# Side chains at the interface of a minibinder and a DinB-like protein

The target was a bacterial DinB-like domain-containing protein: MKDELLQELERTRQRTRALITSLPEAMLDVPYHPGVNPPLWEMGHSAFFYEVFVFNLLDGIASFNPAMDDLWDSFHIEHRDRWSRNLFPGREETLAYFDTVYDRVAERILSQSLDDRTLYLNRYAIFHQNMHIESMIWCRQTVGYTAPPDAKSIRRAPGEPVTGDASSRPDAG

The starting binder had 79 residues: MDDLRPVNYAKLSEEERVEYSAEQVKMMIRQIKAYGEEARELMGITKEDIEEVDEIEERADEMDEDELDEALIFLNNLM

Predicted structure:
Amino acid sequence: MKDELLQELERTRQRTRALITSLPEAMLDVPYHPGVNPPLWEMGHSAFFYEVFVFNLLDGIASFNPAMDDLWDSFHIEHRDRWSRNLFPGREETLAYFDTVYDRVAERILSQSLDDRTLYLNRYAIFHQNMHIESMIWCRQTVGYTAPPDAKSIRRAPGEPVTGDASSRPDAG
Amino acid sequence: MDDLRPVNYAKLSEEERVEYSAEQVKMMIRQIKAYGEEARELMGITKEDIEEVDEIEERADEMDEDELDEALIFLNNLM
């Protein structure tokens, strides 16, 4: 049960990171559209909601940087203000924040019992992350960027064997 | 999927933009409605918000581009 939850968590991390790292940094400043969000905002927003679902609701722990709460929270920030890059950290800081939150979520799963409420909230945070993965993919499509590399293969389980040994090479015929 | 092709919304015709935006609205509503009542409360989604989501869902196929843009912004704030 913990192993499955950790695998789900790690899969969403890798998919989200791929959506960011597969674009040149300049392309992450996407043009405005009502149906999208800037990809770096989506990453930070989703990390913030892991803090809400897992640490605040279960443990009563405040966010890492309370000054950013209203900026990451879609219920408090106006949609257009998500494009105000001077309000938000850059790519490297956002990636570090996202990974830090993910590491802490994984550490909590490993170190504590996985009761029904904890399992529910972790699965809900993963569901919320998958929603934003879909939103980030729609963003690229909407603004005219090419599809993310291996978007369909991002769904593969980590560690799936690669059959590249020379003895399995098909005859060219 | 072929749906992952770049669309470049700014180059679509008006009819194509309306169709594209209506598809986005329906996708977001599906995601929001996948929330259970407890999860909706944890997110801060109010009964008034859900009433507006329901109204958008009923009218989505009849909305013009401006109405769809307003709906997209509203739905984006609930996610």
């Amino acid at each position: 049960m913990k192993d499955e939850l950790l695998q789900e968590l790690e899969r969403t991390r890798q998919r989200t990171r791929a959506l960011i790292t597969s674009l040149p940094e300049a392309m992450l400043d996407v043009p405005y559209h009502p149906g999208v969000n800037p990809p770096l905002w989506e990453m930070g927003h989703s990390a913030f909601f892991y803090e809400v679902f897992v640490f605040n609701l279960l443990d009563g722990i405040a966010s890492f940087n309370p000054a950013m709460d209203d900026l990451w929270d879609s219920f408090h920030i106006e949609h257009r203000d998500r494009w105000s890059r001077n309000l938000f950290p850059g790519r490297e800081e956002t990636l570090a924040y996202f990974d830090t939150v993910y590491d802490r979520v994984a550490e909590r799963i490993l170190s504590q019992s996985l009761d029904d409420r904890t399992l529910y909230l972790n699965r809900y945070a993963i569901f919320h992350q998958n929603m934003h993965i879909e939103s980030m993919i729609w963003c690229r499509q909407t603004v005219g960027y090419t599809a993310p590399p291996d978007a369909k293969s991002i769904r593969r389980a980590p560690g799936e064997p690669v059959t590249g040994d020379a003895s399995s090479r098909p005859d060219a015929g | 999927m072929d749906d992952l092709r770049p669309v470049n919304y700014a180059k679509l015709s008006e009819e194509e933009r309306v169709e594209y935006s209506a598809e986005q609205v329906k996708m977001m509503i599906r995601q929001i409605k996948a929330y259970g009542e407890e999860a909706r409360e944890l997110m801060g989604i109010t009964k008034e918000d859900i009433e507006e989501v329901d109204e958008i869902e009923e009218r989505a196929d009849e909305m013009d581009e401006d109405e769809l843009d307003e709906a997209l912004i509203f739905l984006n704030n609930l996610m």

The binder's N-terminal loop ran along target Gln141 to Gly144, and its first helix covered target Trp138. Its second helix met an aromatic patch including target Phe49, Phe53 and Tyr124, while its C-terminal end lay among the target's Pro34 loop, Phe75 and Met131. All structures and changes in binding were computed, not measured. Residues below belong to the binder unless assigned to the target.

## The N-terminal loop and the fourth helix

Leu4Ile + Tyr9Thr + Tyr20Glu + Asn76His was predicted to be neutral for binding. Thr9 lost the backbone hydrogen bond to target Thr142, and Glu20 only grazed target Trp138. The binder shifted, however, and His76 and Gln24 both bonded to the backbone of target Gly35, perhaps compensating.

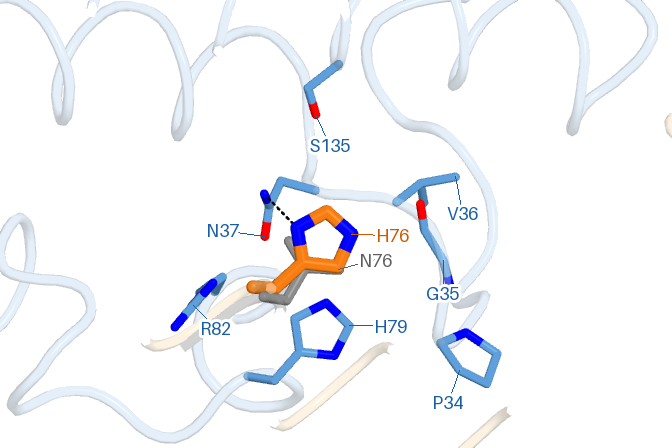
Asn76His near target Gly35, Asn37 and His79, with the old side chain gray, the new one orange and target residues blue. The close-ups each come from a single predicted structure, whose polar contacts are dashed; only those that persist from model to model count as bonds in the text.

Leu4Val + Asp69Pro + Asn77Asp was expected to leave the complex as stable as before. Val4 traded target Ala151 for Ala147, and Pro69 stayed against target Pro34. Asp77 turned a hydrogen bond with target Arg82 into a salt bridge, with no evident net benefit.

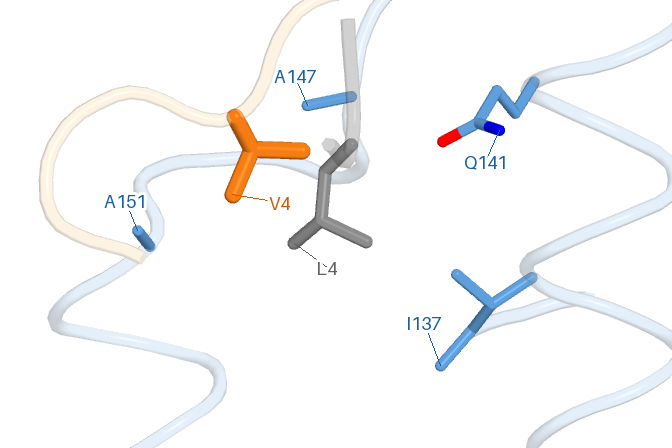
Leu4Val beside target Ala147 and Ala151.

For Arg5Glu + Glu38Gln + Met43Gln + Met79Leu, modelled binding was unaltered. Glu5 still bonded to target Gln141 through its backbone, which needs no particular side chain. Gln43 exchanged aromatic contacts for target Phe75 and a hydrogen bond to target Tyr124, while Leu79 kept a hydrophobic contact with target Met131.

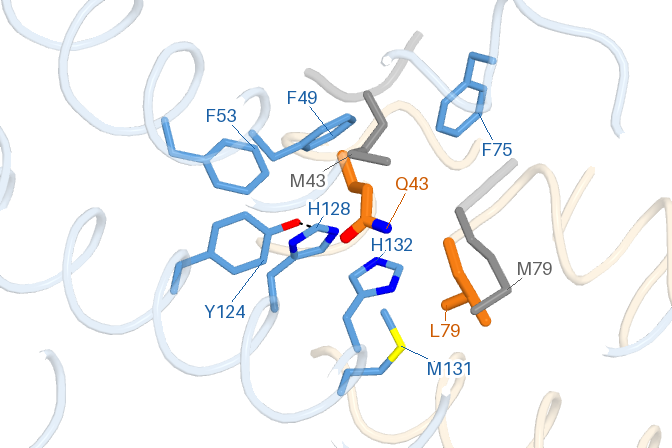
Met79Leu and Met43Gln among target Phe49, Phe75, Tyr124 and Met131.

Tyr9Gln + Glu38Ala + Asn77Arg was probably indistinguishable from the starting design in predicted binding. Gln9 and Ala38 had little contact with the target. Arg77 lost the bond to target Arg82, a like charge, but kept its backbone bond to target Ser74 and reached target Phe75.

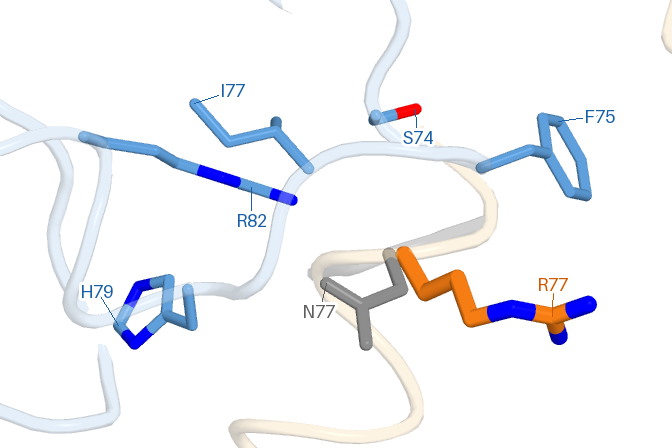
Asn77Arg near target Ser74, Phe75 and Arg82.

The Pro6Ile + Tyr35Phe + Asn76Glu mutant was computed to associate as readily as the starting design. In a shifted pose, Phe35 added target Tyr124 and His128 to its neighbors. Glu76, lacking an amide donor, lost the bond to the backbone of target Pro34 but kept target Asn37.

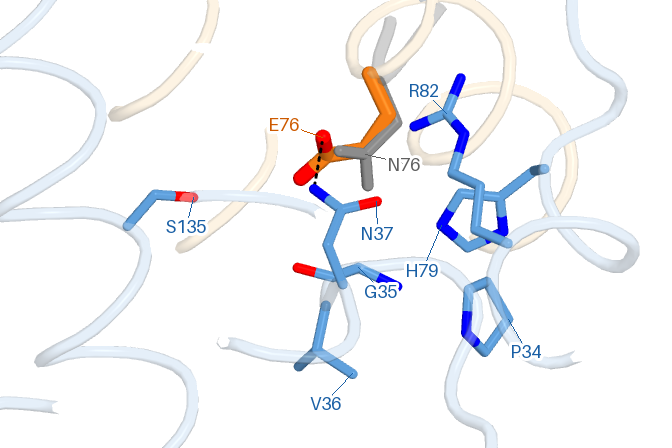
Asn76Glu beside target Pro34, Asn37 and His79.

## The C-terminal end and its neighbors

Next came Tyr20Asn + Asn77Tyr + Met79Asn, which hurt predicted binding. Asn20 scarcely reached target Trp138 and Thr142, Tyr77 swapped target Arg82 for Glu78, and Asn79 left target Met131. Since the first mutant had tolerated losing Tyr20, the loss at Met131 may have mattered more.

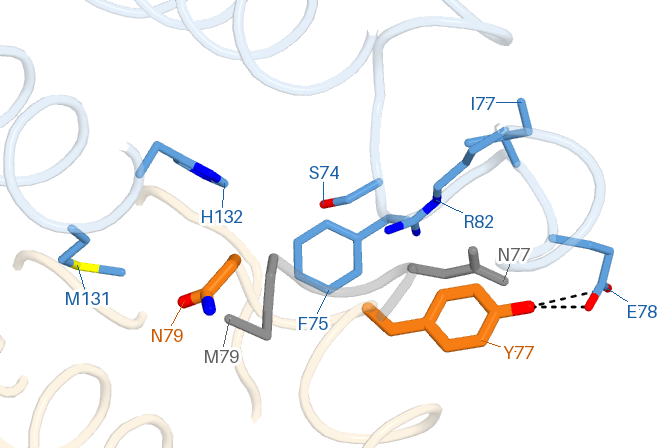
Met79Asn and Asn77Tyr among target Phe75, Glu78, Arg82 and Met131.

Tyr9Gln + Leu78Trp + Met79Leu was a large predicted setback. Gln9 and Leu79 had both appeared in neutral mutants, so suspicion fell on Trp78. It still touched target Phe75, but the binder shifted and Asn77 lost target Arg82, suggesting that the bulky indole fitted poorly.

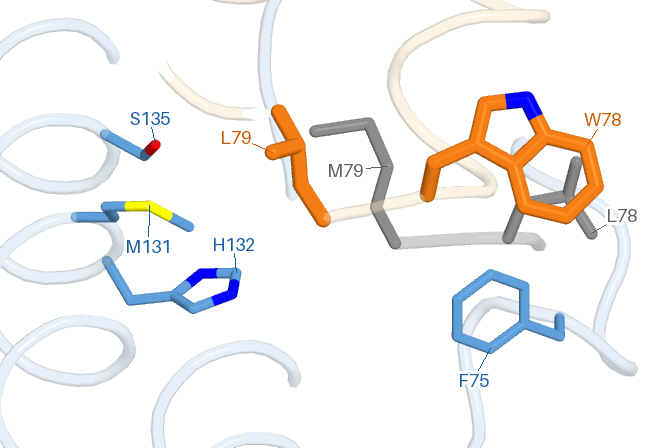
Met79Leu and Leu78Trp near target Phe75 and Met131.

Ile45Lys + Leu72Val + Asn76Arg + Leu78Phe was expected to weaken the complex greatly. Lys45 put a charge beside target Phe75, and Phe78 lost steady contact with the target. The shorter Val72 gave up target Pro34, while Arg76 left target Asn37 for Gly35 and Ser135. Any of these could have contributed.

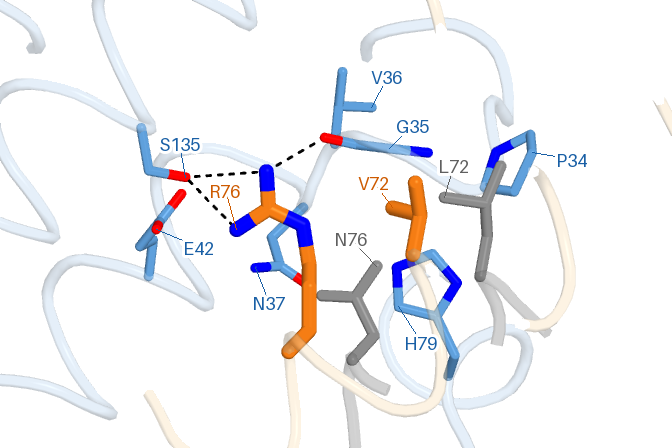
Asn76Arg and Leu72Val near target Pro34, Gly35, Asn37 and Ser135.

With Tyr9Phe + Met43Arg + Met79Lys, modelled binding improved. Phe9 preserved the contacts of Tyr9. Arg43 lay against target Phe49 and Phe75 and bonded to target Ser74, while Lys79 lay along target Met131 and His132 and bonded to target Ser135. Both offer a long hydrocarbon stem with a polar tip, which plausibly suited these mixed surfaces. All three substitutions were carried forward as the best design so far.

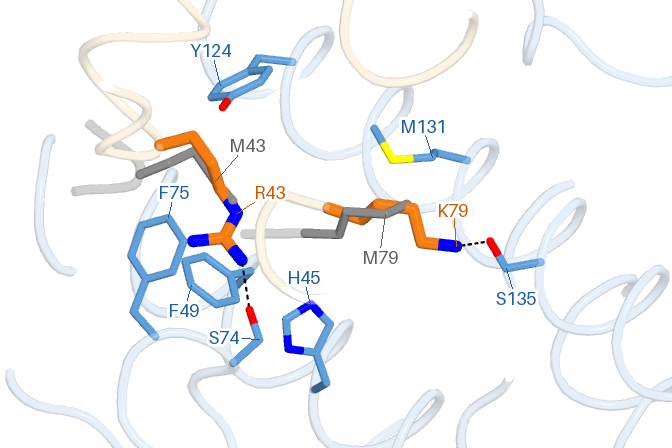
Met79Lys and Met43Arg among target Phe49, Ser74, Phe75, Met131 and Ser135.

Pro6Ser + Leu72Ala + Leu78Val + Lys79Gln was predicted to be far looser than that design. Ser6 lost target Gly144 and Tyr145, Ala72 lost target Gly35, Val78 hardly reached target Phe75, and Gln79 dropped the bond to target Ser135. Smaller side chains apparently thinned several contacts at once.

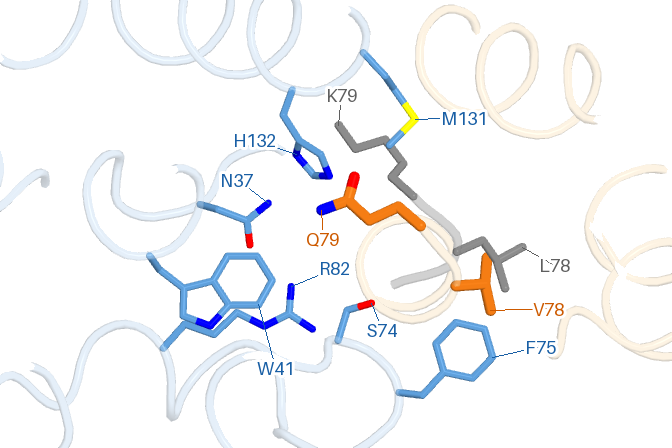
Lys79Gln and Leu78Val near target Phe75, Met131 and His132.

## The aromatic patch and the two termini

The Asp2Asn + Asp3Pro + Met27Phe + Arg43Gln mutant was computed to associate about as readily as the best design so far. Pro3 reached target Ile154 and Arg155, and Phe27 added target Glu134. Gln43 kept both of its target phenylalanines and bonded to target Tyr124 instead, so arginine seemed replaceable there.

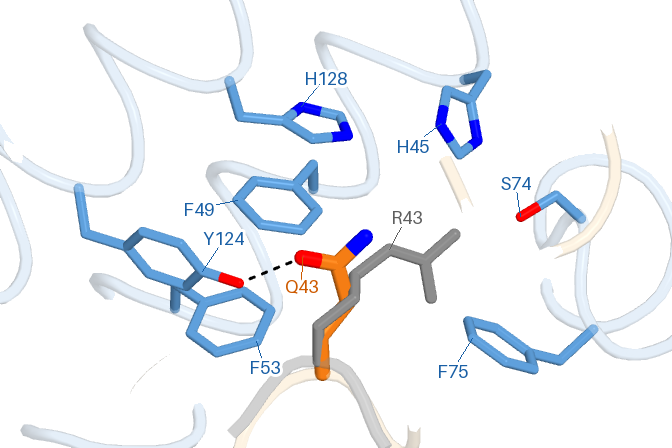
Arg43Gln among target Phe49, Ser74, Phe75 and Tyr124.

Then came Leu4Tyr + Arg5Glu + Met27Phe + Tyr35Arg, which helped predicted binding. Leu4 had only brushed target Gln141. Tyr4 nestled among target Ile137, Arg140, Gln141 and Thr146 to Pro148, and bonded to the target backbone at Arg140, Gln141 and Tyr145. A ring bearing a hydroxyl suits such a backbone-lined pocket and was the likeliest contributor, though it was never tested alone. Glu5 made little contact, Phe27 covered target Glu134 and Trp138, and Arg35 kept target Tyr124 and Phe127. All four joined the best design so far.

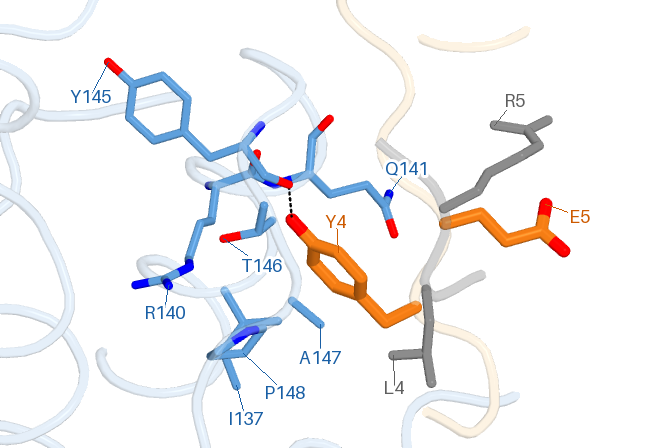
Leu4Tyr and Arg5Glu near target Ile137, Arg140, Gln141, Tyr145 and Pro148.

Glu5Asn + Glu37Asp + Leu78Tyr + Lys79Glu was a predicted setback. Glu79 left target Met131 and Ser135 and, despite new hydrogen bonds, sat near the like charge of target Glu42, which probably opposed it. Tyr78 still touched target Phe75, so its role was unclear, and Asp37 made no lasting target contact.

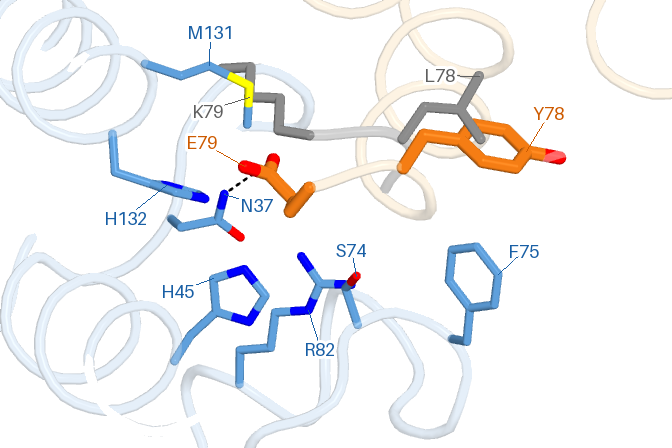
Lys79Glu and Leu78Tyr among target Asn37, His45, Phe75 and His132.

Tyr4Gly + Arg35Phe + Arg43Gln was expected to weaken the complex. Gly4 abandoned the whole pocket, whereas Phe35 and Gln43 stayed on the aromatic patch. Both of those had appeared in neutral mutants, which again pointed to Tyr4.

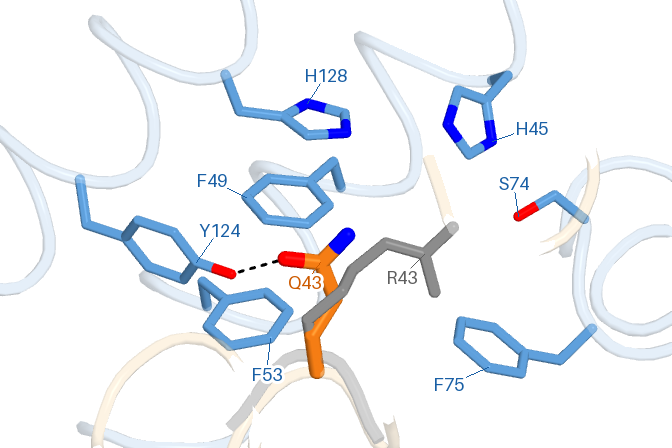
Arg43Gln near target Phe49, Phe53 and Tyr124.

## The first and second helices

For Glu5His + Tyr20Trp + Ala34Leu, modelled binding was unaltered. His5 made a backbone bond to target Gln141. Trp20 covered target Trp138, Gln141 and Thr142 but kept a hydrogen bond only to the last, and Leu34 met target Phe127 just as alanine had. The extra bulk brought no apparent gain.

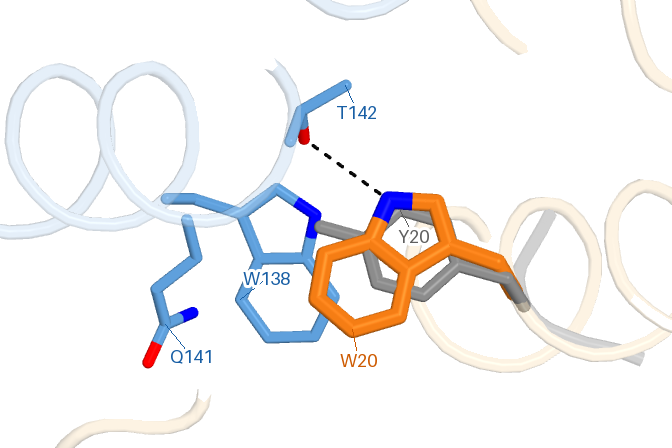
Tyr20Trp beside target Trp138, Gln141 and Thr142.

Phe27Met + Glu38Asp + Arg43Met + Asn76Gln was predicted to be looser than the best design so far. Met27 lost target Glu134, and the shorter Asp38 lost a salt bridge to target Arg117. Met43 touched more aromatic residues but gave up the bond to target Ser74. Gln76 added bonds to the backbone of the target's Pro34 loop, evidently without offsetting the losses.

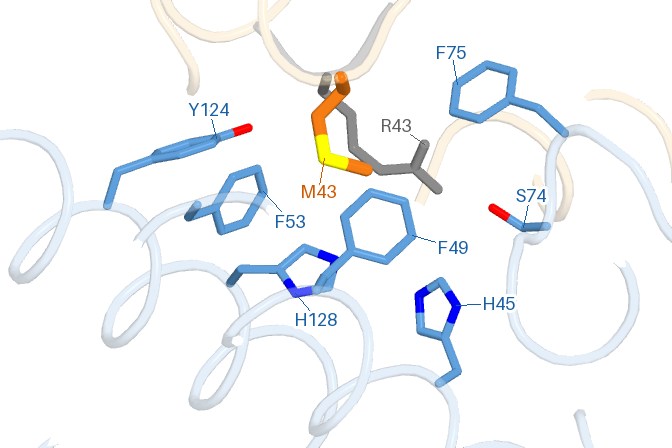
Arg43Met among target Phe49, Phe53, Phe75, Tyr124 and His128.

## What the target asks of a binder

The best design overall carried Leu4Tyr + Arg5Glu + Tyr9Phe + Met27Phe + Tyr35Arg + Met43Arg + Met79Lys. It had a confidently modelled interface and was predicted to bind far better than the start.

Its sequence was: MDDYEPVNFAKLSEEERVEYSAEQVKFMIRQIKARGEEARELRGITKEDIEEVDEIEERADEMDEDELDEALIFLNNLK

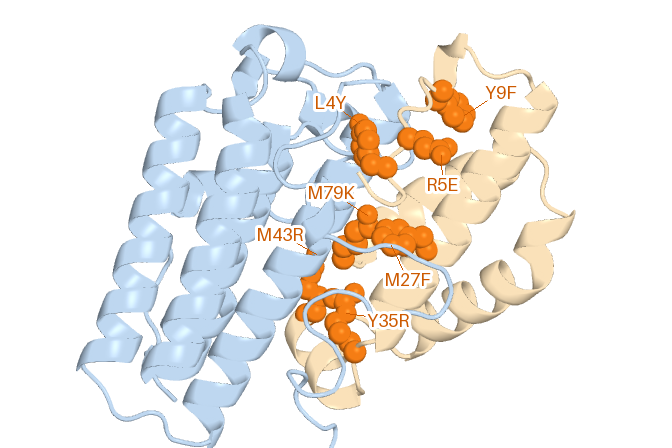
The final complex, with the target pale blue, the binder pale orange and side chains differing from the start as orange spheres.

Because substitutions always came in groups, the preferences for single positions are inferences. The predictions favored tyrosine at position 4, filling the pocket by target Arg140, with positions 7 to 9 making backbone bonds to target Gln141 and Thr142. Aromatic side chains at 20 and 27 covered target Trp138, though neither was shown to be essential.

Long side chains with polar tips were favored at 43, beside target Phe49 and Phe75, and at 79, where lysine spanned target Met131 and Ser135. Leu72 and Asn76 held the target's Pro34 loop, and Leu78 rested on target Phe75. Positions 5, 35 and 77 tolerated varied chemistry.

The predictions argued against removing the ring at 4, shrinking Leu72, or putting a short polar or acidic residue at 79. They also favored leaving Leu78 alone, since every mutant that replaced it, with something larger or smaller, was predicted to bind worse.